Interviewer: How does a small protein hold on to a surface where exposed charges sit right beside greasy side chains? That is the problem at this site on a cytosolic fatty-acid binding proteins domain-containing protein.

The target: MTIKLRAHHLLCMLTYIGKGYSVAFTENYDRIIARIAAGEDILIQEGPDDVCQPLLGDSDPHCFRDSVVERDAKAAADVGLLLGKTIQAGDVLTLDGETVARFRGAFGQGTTRTACAGCEWFDLCSTISKADYADTRLQLPSL

The starting minibinder: RELTYAEVKRIVRSTPLHTHRADGASASLYVDDDDELVMRFEGFKSEEQFNNAMENFYIMLKIKKRMEENQ

In silico complex, binder last:
Amino acid sequence: MTIKLRAHHLLCMLTYIGKGYSVAFTENYDRIIARIAAGEDILIQEGPDDVCQPLLGDSDPHCFRDSVVERDAKAAADVGLLLGKTIQAGDVLTLDGETVARFRGAFGQGTTRTACAGCEWFDLCSTISKADYADTRLQLPSL
Amino acid sequence: RELTYAEVKRIVRSTPLHTHRADGASASLYVDDDDELVMRFEGFKSEEQFNNAMENFYIMLKIKKRMEENQ
């Protein structure tokens, strides 16, 4: 099975502690995090993804806003520089503990956080990162 | 375990808290020059935005307290 993610969710999941827009959103996100931790492939896509799914029934879905689309582009660029390759819709990724630790290291240094500017959770995510990602739902053993 | 006023003031004195949104709404929690704990909210348009900012501050304070206890 393959999880569909937009690019900026590659960064947001690093600090996800179970807080979100609604109970339906966090229940869905918890299931997706468990699948990622189990090694399921991630398909990068444009627009609303599997994380966004519970929001699509809203009258003004947050996930279609221009600011969120712009964050995807910035996140893809930052992650691409980290990995030394282009990240774009259609790419398939698999995350293990080593890769998540690399992402968290770069996130903590701020080098992958161009997409985070203007996000209402910016300082919360920084605080979680400085606390060494304690309480985060994405937990993989590092090698 | 609940945060006390003294704990909040201590944490915030060393690390003021801020949030801001792309739409211009912002919140701050800091200790001013008169040693008063100050909350400032600007540009919020809904109870949801306000409640979310307050919840974020509470979570950040609890995390920072725990980090101090682990040092």

Designer: The site combines a target helix, carrying D123, L124, T127 and A131, with loops carrying I17, K19, E120, W121 and D135. The binder meets it mainly through its second helix, with some contact from its first strand. All structures and binding outcomes here come from computation, and none is measured experimentally.

Interviewer: The first step mutates the binder with H18D+I63V. What happens?

Designer: Predicted affinity falls. Position 18, on the first strand, only grazes target D123 with either side chain. On the second helix, V63 still meets target T127 but is a carbon shorter than isoleucine. A looser fit or the added negative charge could be responsible, and the pair doesn't tell us which.

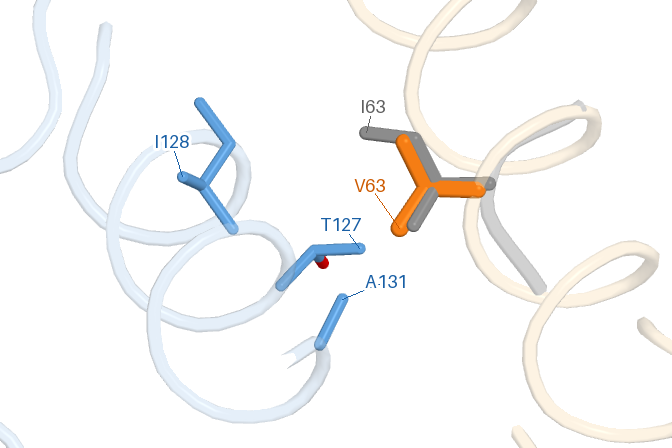
Binder mutation I63V near target T127, I128 and A131, with the old side chain gray, the new one orange and target residues blue. Only one of the repeated predictions is pictured each time, with dashes for its possible hydrogen bonds; some don't hold up in repeat predictions, and the text doesn't count them.

Interviewer: What about R66L, on the second helix?

Designer: The modelled interaction gets weaker. R66 forms a salt bridge with target D135, which leucine cannot do, and the variant has no reliable placement on the target. That charge pair probably helps anchor the helix. The starting design remains the current lead.

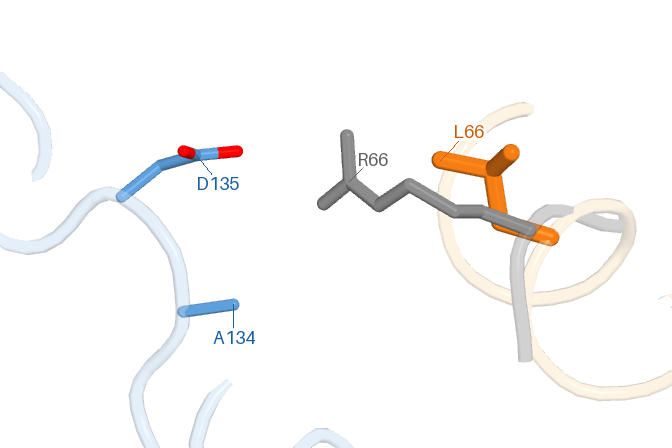
R66L beside target A134 and D135.

Interviewer: And M60Q, on the same helix?

Designer: Predicted affinity rises, and this becomes the current lead. Like methionine, glutamine lies against target D123, L124 and T127, but its amide adds a hydrogen bond to T127. That plausibly suits a partly polar patch. The gain comes despite two lost hydrogen bonds, from binder A22 to target G118 and binder N52 to target E120.

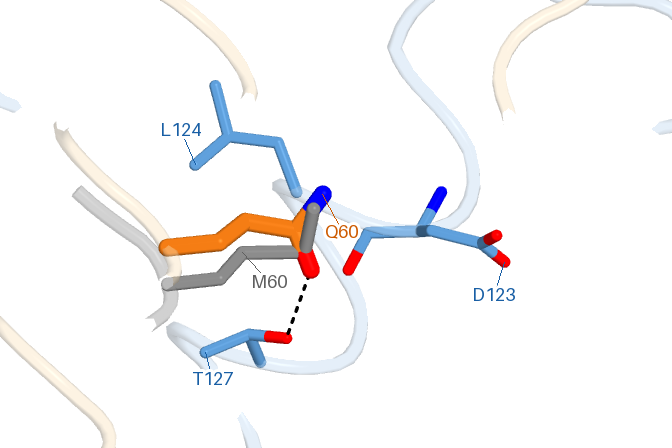
M60Q with target D123, L124 and T127.

Interviewer: With Q60 in place, how does K64N+R66Y do?

Designer: It is expected to be a much weaker binder. In the current lead, K64 rests against target T127 and R66 pairs with target D135. Both long, positive side chains become neutral ones, and the resulting complex is too uncertain to read new contacts from.

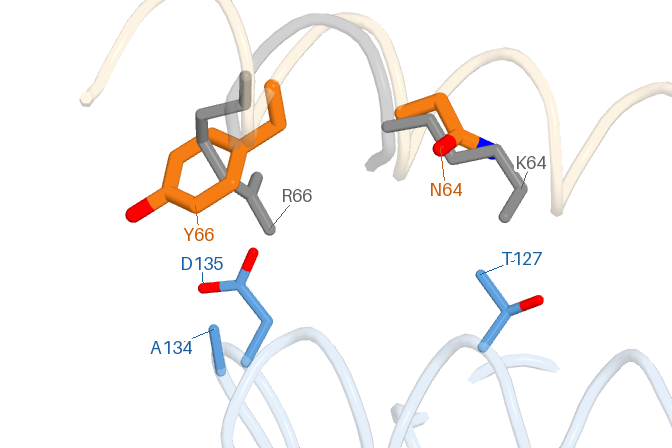
K64N+R66Y near target T127, A134 and D135.

Interviewer: What does H20R+E48K do?

Designer: Predicted affinity is essentially unchanged, so the current lead stays. Strand position 20 skims target G118, C119 and E120 either way. On the second helix, E48 hardly reaches target Y21, whereas K48 makes a salt bridge with target D58. Binder T19 also gains a hydrogen bond to the target's E120 backbone. Extra polar contacts needn't pay, perhaps because those groups already interact well with water.

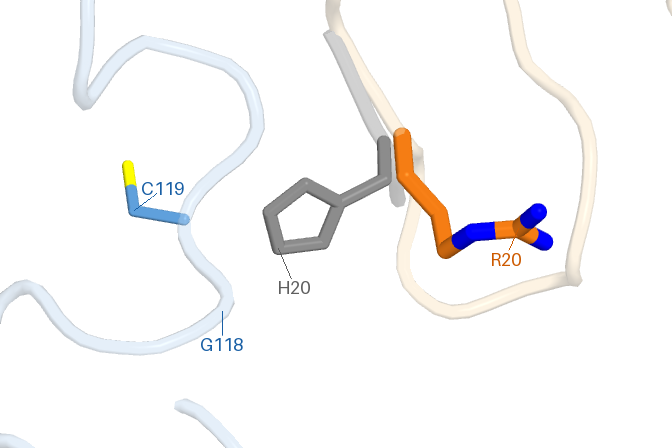
H20R beside target G118 and C119.

Interviewer: How about N56V+M67Y, both on the second helix?

Designer: The pair is computed to be strongly unfavorable. In the current lead, N56 sits against target W121 and L124, and M67 against target K130 and A131. Valine branches close to the backbone, which helices tolerate poorly, and tyrosine is bulkier than methionine. Either might disturb the fit, but the variant's position is too uncertain to say.

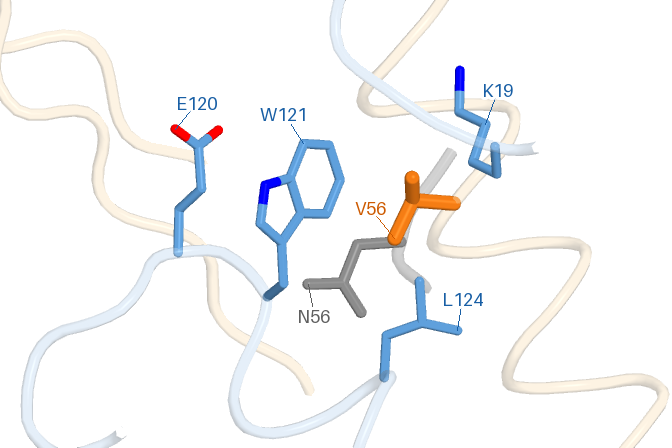
N56V among target K19, E120, W121 and L124.

Interviewer: What comes of N52F+I59M on that helix?

Designer: The modelled interaction weakens. F52 keeps asparagine's contact with target W121 and adds E120. However, I59 touches target I17, K19 and L124, while M59 retains only K19. Binder R21 also loses its salt bridge to target E120, and binder N56 leaves W121, though binder A22 gains a backbone hydrogen bond to E120. The lost hydrophobic contact and charge pair may outweigh the additions.

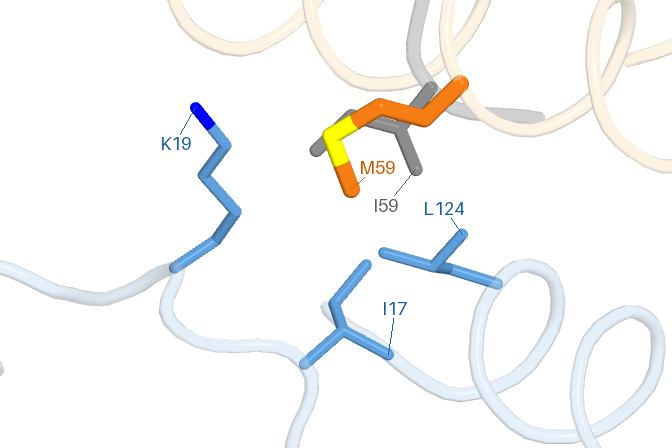
I59M with target I17, K19 and L124.

Interviewer: And R21Q+R66Q?

Designer: Predicted affinity drops sharply. R21, on the first strand, normally pairs with target E120, and R66 with target D135. Glutamine can make hydrogen bonds but has no charge, so neither salt bridge is possible, and no dependable binding arrangement emerges. The loss can't be divided between the two mutations.

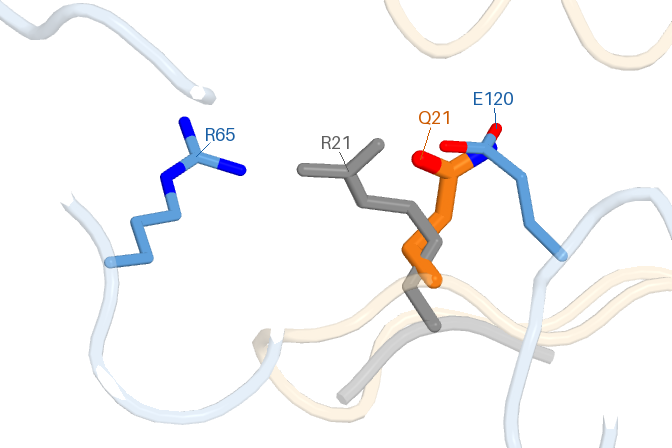
R21Q, with the variant laid onto the earlier design's pose, near target R65 and E120.

Interviewer: What does K64N do alone?

Designer: It is computed to be unfavorable. Lysine's long chain lies against target T127, which the shorter asparagine scarcely reaches. A new backbone hydrogen bond from binder H18 to target D123 doesn't compensate. The loss is smaller than with K64N+R66Y, suggesting that R66Y adds a cost of its own there.

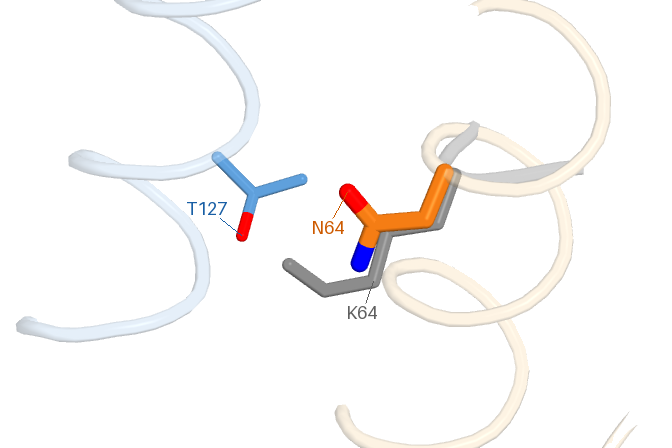
K64N beside target T127.

Interviewer: What happens with Q60H?

Designer: The variant is expected to be a weaker binder. Histidine keeps the contacts with target D123, L124 and T127, including the hydrogen bond, so these don't explain the result. Its rigid ring may simply fit less comfortably than a flexible amide.

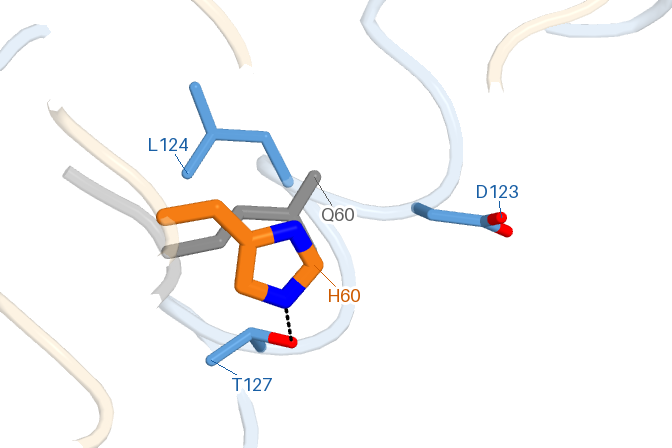
Q60H with target D123, L124 and T127.

Interviewer: And Q60M+I63S?

Designer: Predicted affinity falls steeply, and the binder has no trustworthy placement. Restoring methionine gives up the hydrogen bond to target T127, while serine removes most of the hydrophobic bulk that I63 sets against that residue. This variant is the starting design with only I63S changed, and the start does settle onto the target, which implicates serine.

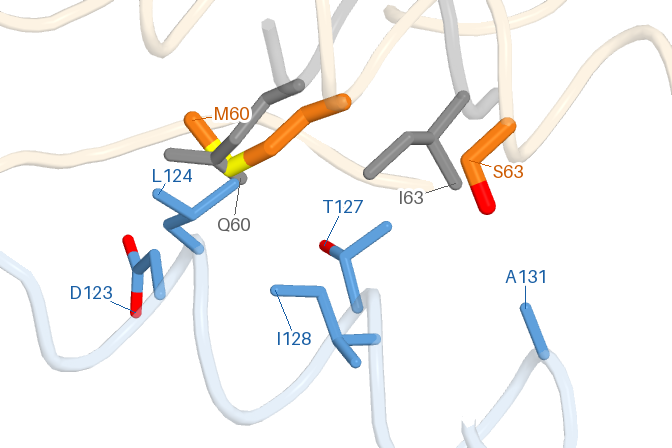
Q60M+I63S near target D123, L124, T127, I128 and A131.

Interviewer: How does Q60E+I63Y fare at the same positions?

Designer: The modelled interaction becomes far weaker, with a geometry too doubtful to interpret. Both original residues contact target T127. Glutamate would put a negative charge near target D123, and tyrosine may crowd the space isoleucine fills. Both explanations are inferences, and the current lead still carries only M60Q.

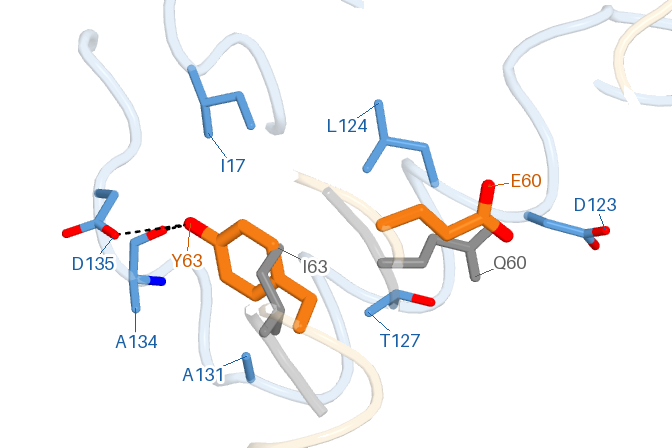
Q60E+I63Y near target I17, D123, L124, T127, A131, A134 and D135.

Interviewer: What about F41I+N52M?

Designer: This is expected to be a stronger binder, and both mutations carry forward. Position 41, on the third strand, has no lasting target contact before or after. M52 extends asparagine's contact with target W121 to Y21 as well, and binder T19 gains a hydrogen bond to the target's E120 backbone. Flexible, nonpolar methionine plausibly suits those aromatic rings, although F41I could contribute through the binder's fold.

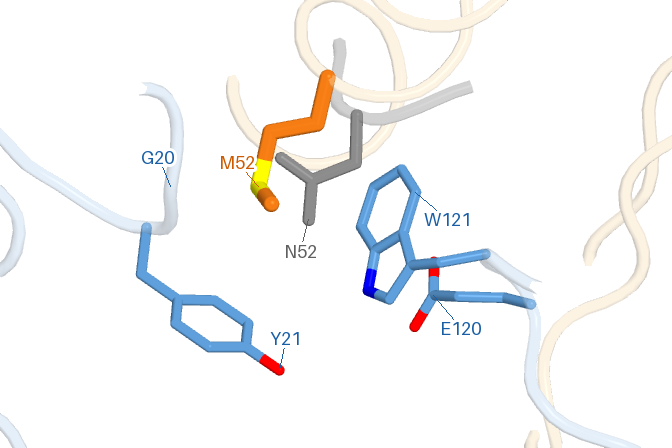
N52M among target G20, Y21, E120 and W121.

Interviewer: From that design, what does E7D+F44Y do?

Designer: Predicted affinity rises, making this the current lead. Position 7 lies in the first helix and position 44 in a loop, and neither steadily touches the target in either form. One mutation shortens an acid and the other adds a hydroxyl, but the contacts don't explain the gain.

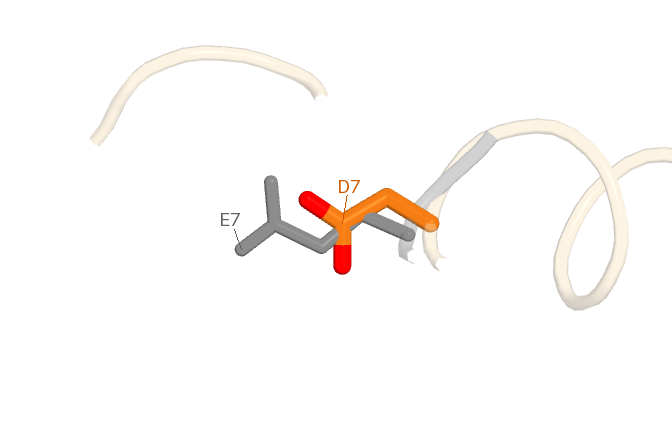
E7D, with no target residue close enough to be drawn.

Interviewer: What is the effect of R21E?

Designer: It is computed to be highly unfavorable. Arginine forms a salt bridge with target E120, despite lying near the positive target R65. Glutamate still touches E120 but now sets one negative charge against another. Pairing with E120 apparently matters more than avoiding R65.

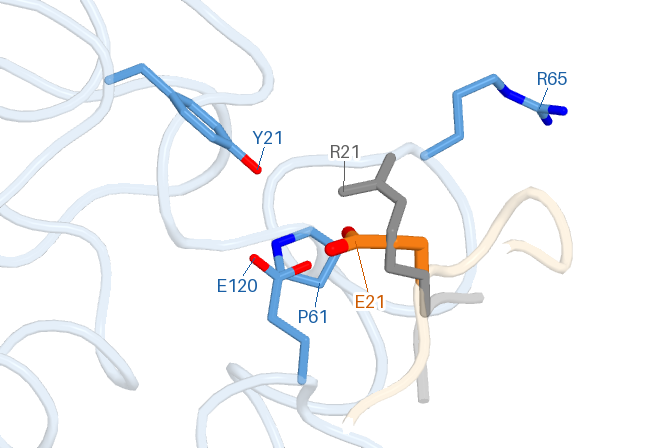
R21E near target Y21, P61, R65 and E120.

Interviewer: And Q60R?

Designer: The modelled interaction gets much weaker. Arginine stays against target D123, L124 and T127 and gains a salt bridge to D123, while binder I59 picks up contact with target K19. The hydrogen bond to T127 disappears, however. A long, charged group may be hard to accommodate here, even with an acid to pair with.

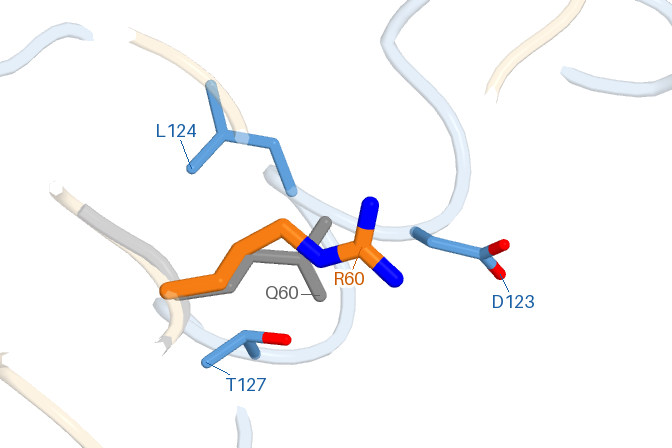
Q60R with target D123, L124 and T127.

Interviewer: How does H20Q+N56R turn out?

Designer: Predicted affinity falls. Q20, like histidine, only brushes the target loop around G118 and E120. R56 keeps asparagine's contacts with target W121 and L124 and adds a salt bridge to target E120, and binder I59 again reaches target K19. These additions don't account for a loss. R56 might compete with binder R21 for the same acid, but neither mutation is isolated.

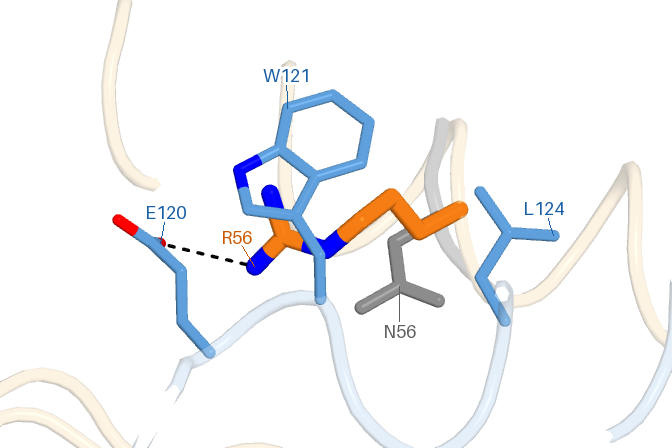
N56R with target E120, W121 and L124.

Interviewer: What about Q60W?

Designer: It is expected to be a far weaker binder. Tryptophan keeps glutamine's contacts, including the hydrogen bond to target T127, and also reaches target W121. Binder T19, A53 and F57 now touch W121 too, but binder M52 loses it, and binder I59 loses target L124. The large ring seems to rearrange the interface at the expense of existing hydrophobic contacts.

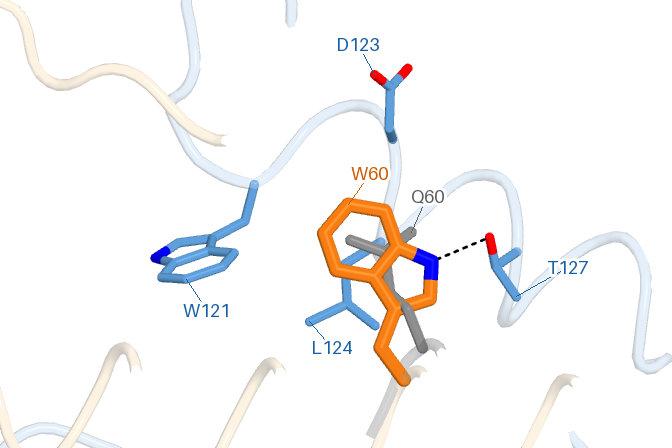
Q60W with target W121, D123, L124 and T127.

Interviewer: And R21M?

Designer: Predicted affinity falls a long way. Methionine is long but uncharged, so it loses the salt bridge and makes only glancing contact with target E120. Binder I59 gains contact with target K19 without making up the difference. Together with R21E, this suggests that position 21 needs its positive charge.

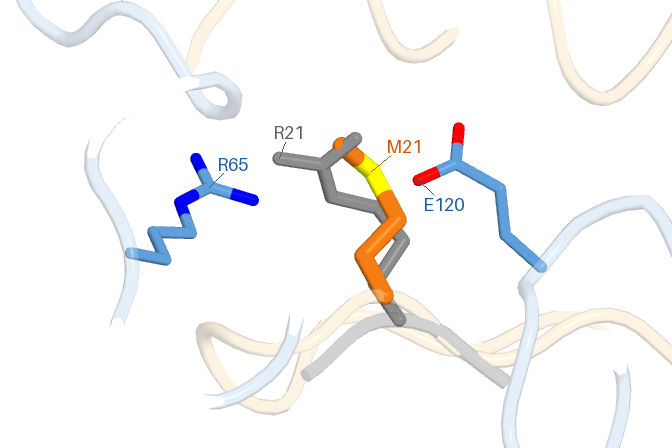
R21M near target R65 and E120.

Interviewer: Which design is best overall?

Designer: The one carrying E7D+F41I+F44Y+N52M+M60Q. It is expected to be a much stronger binder than the start, and its interface is predicted with confidence.

Its sequence: RELTYADVKRIVRSTPLHTHRADGASASLYVDDDDELVMRIEGYKSEEQFNMAMENFYIQLKIKKRMEENQ

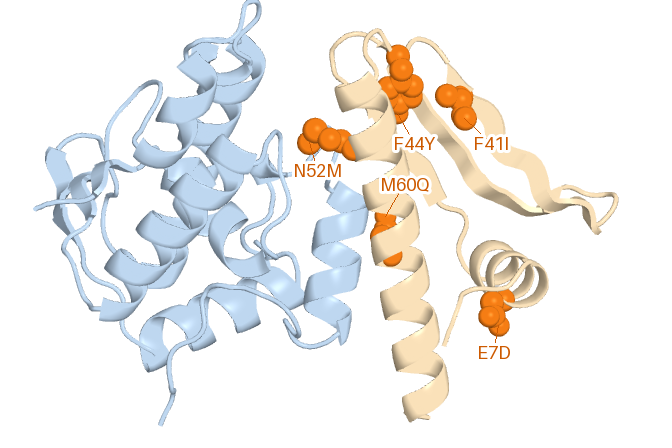
The whole final complex, with the target pale blue, the binder pale orange and side chains that differ from the start as orange spheres.

Interviewer: So what does this target want from a binder?

Designer: The predictions favor arginines at binder positions 21 and 66, paired with target E120 and D135. Between them, they favor a well-fitted helix face: M52 against target Y21 and W121, N56 against W121 and L124, and I59 against I17 and L124, though those three positions are only varied in pairs. Target T127 is best met by a slim, neutral hydrogen-bonding glutamine at binder position 60, hydrophobic isoleucine at 63 and long lysine at 64. Binder E55 pairs with target K19, and binder M67 covers target K130 and A131, but their individual worth is unresolved.

The predictions argue against removing either arginine's charge, shortening 63 to serine or 64 to asparagine, and placing a ring or a charge at 60. They also give little reason to add salt bridges for their own sake, since the extra ones here come with no predicted gain.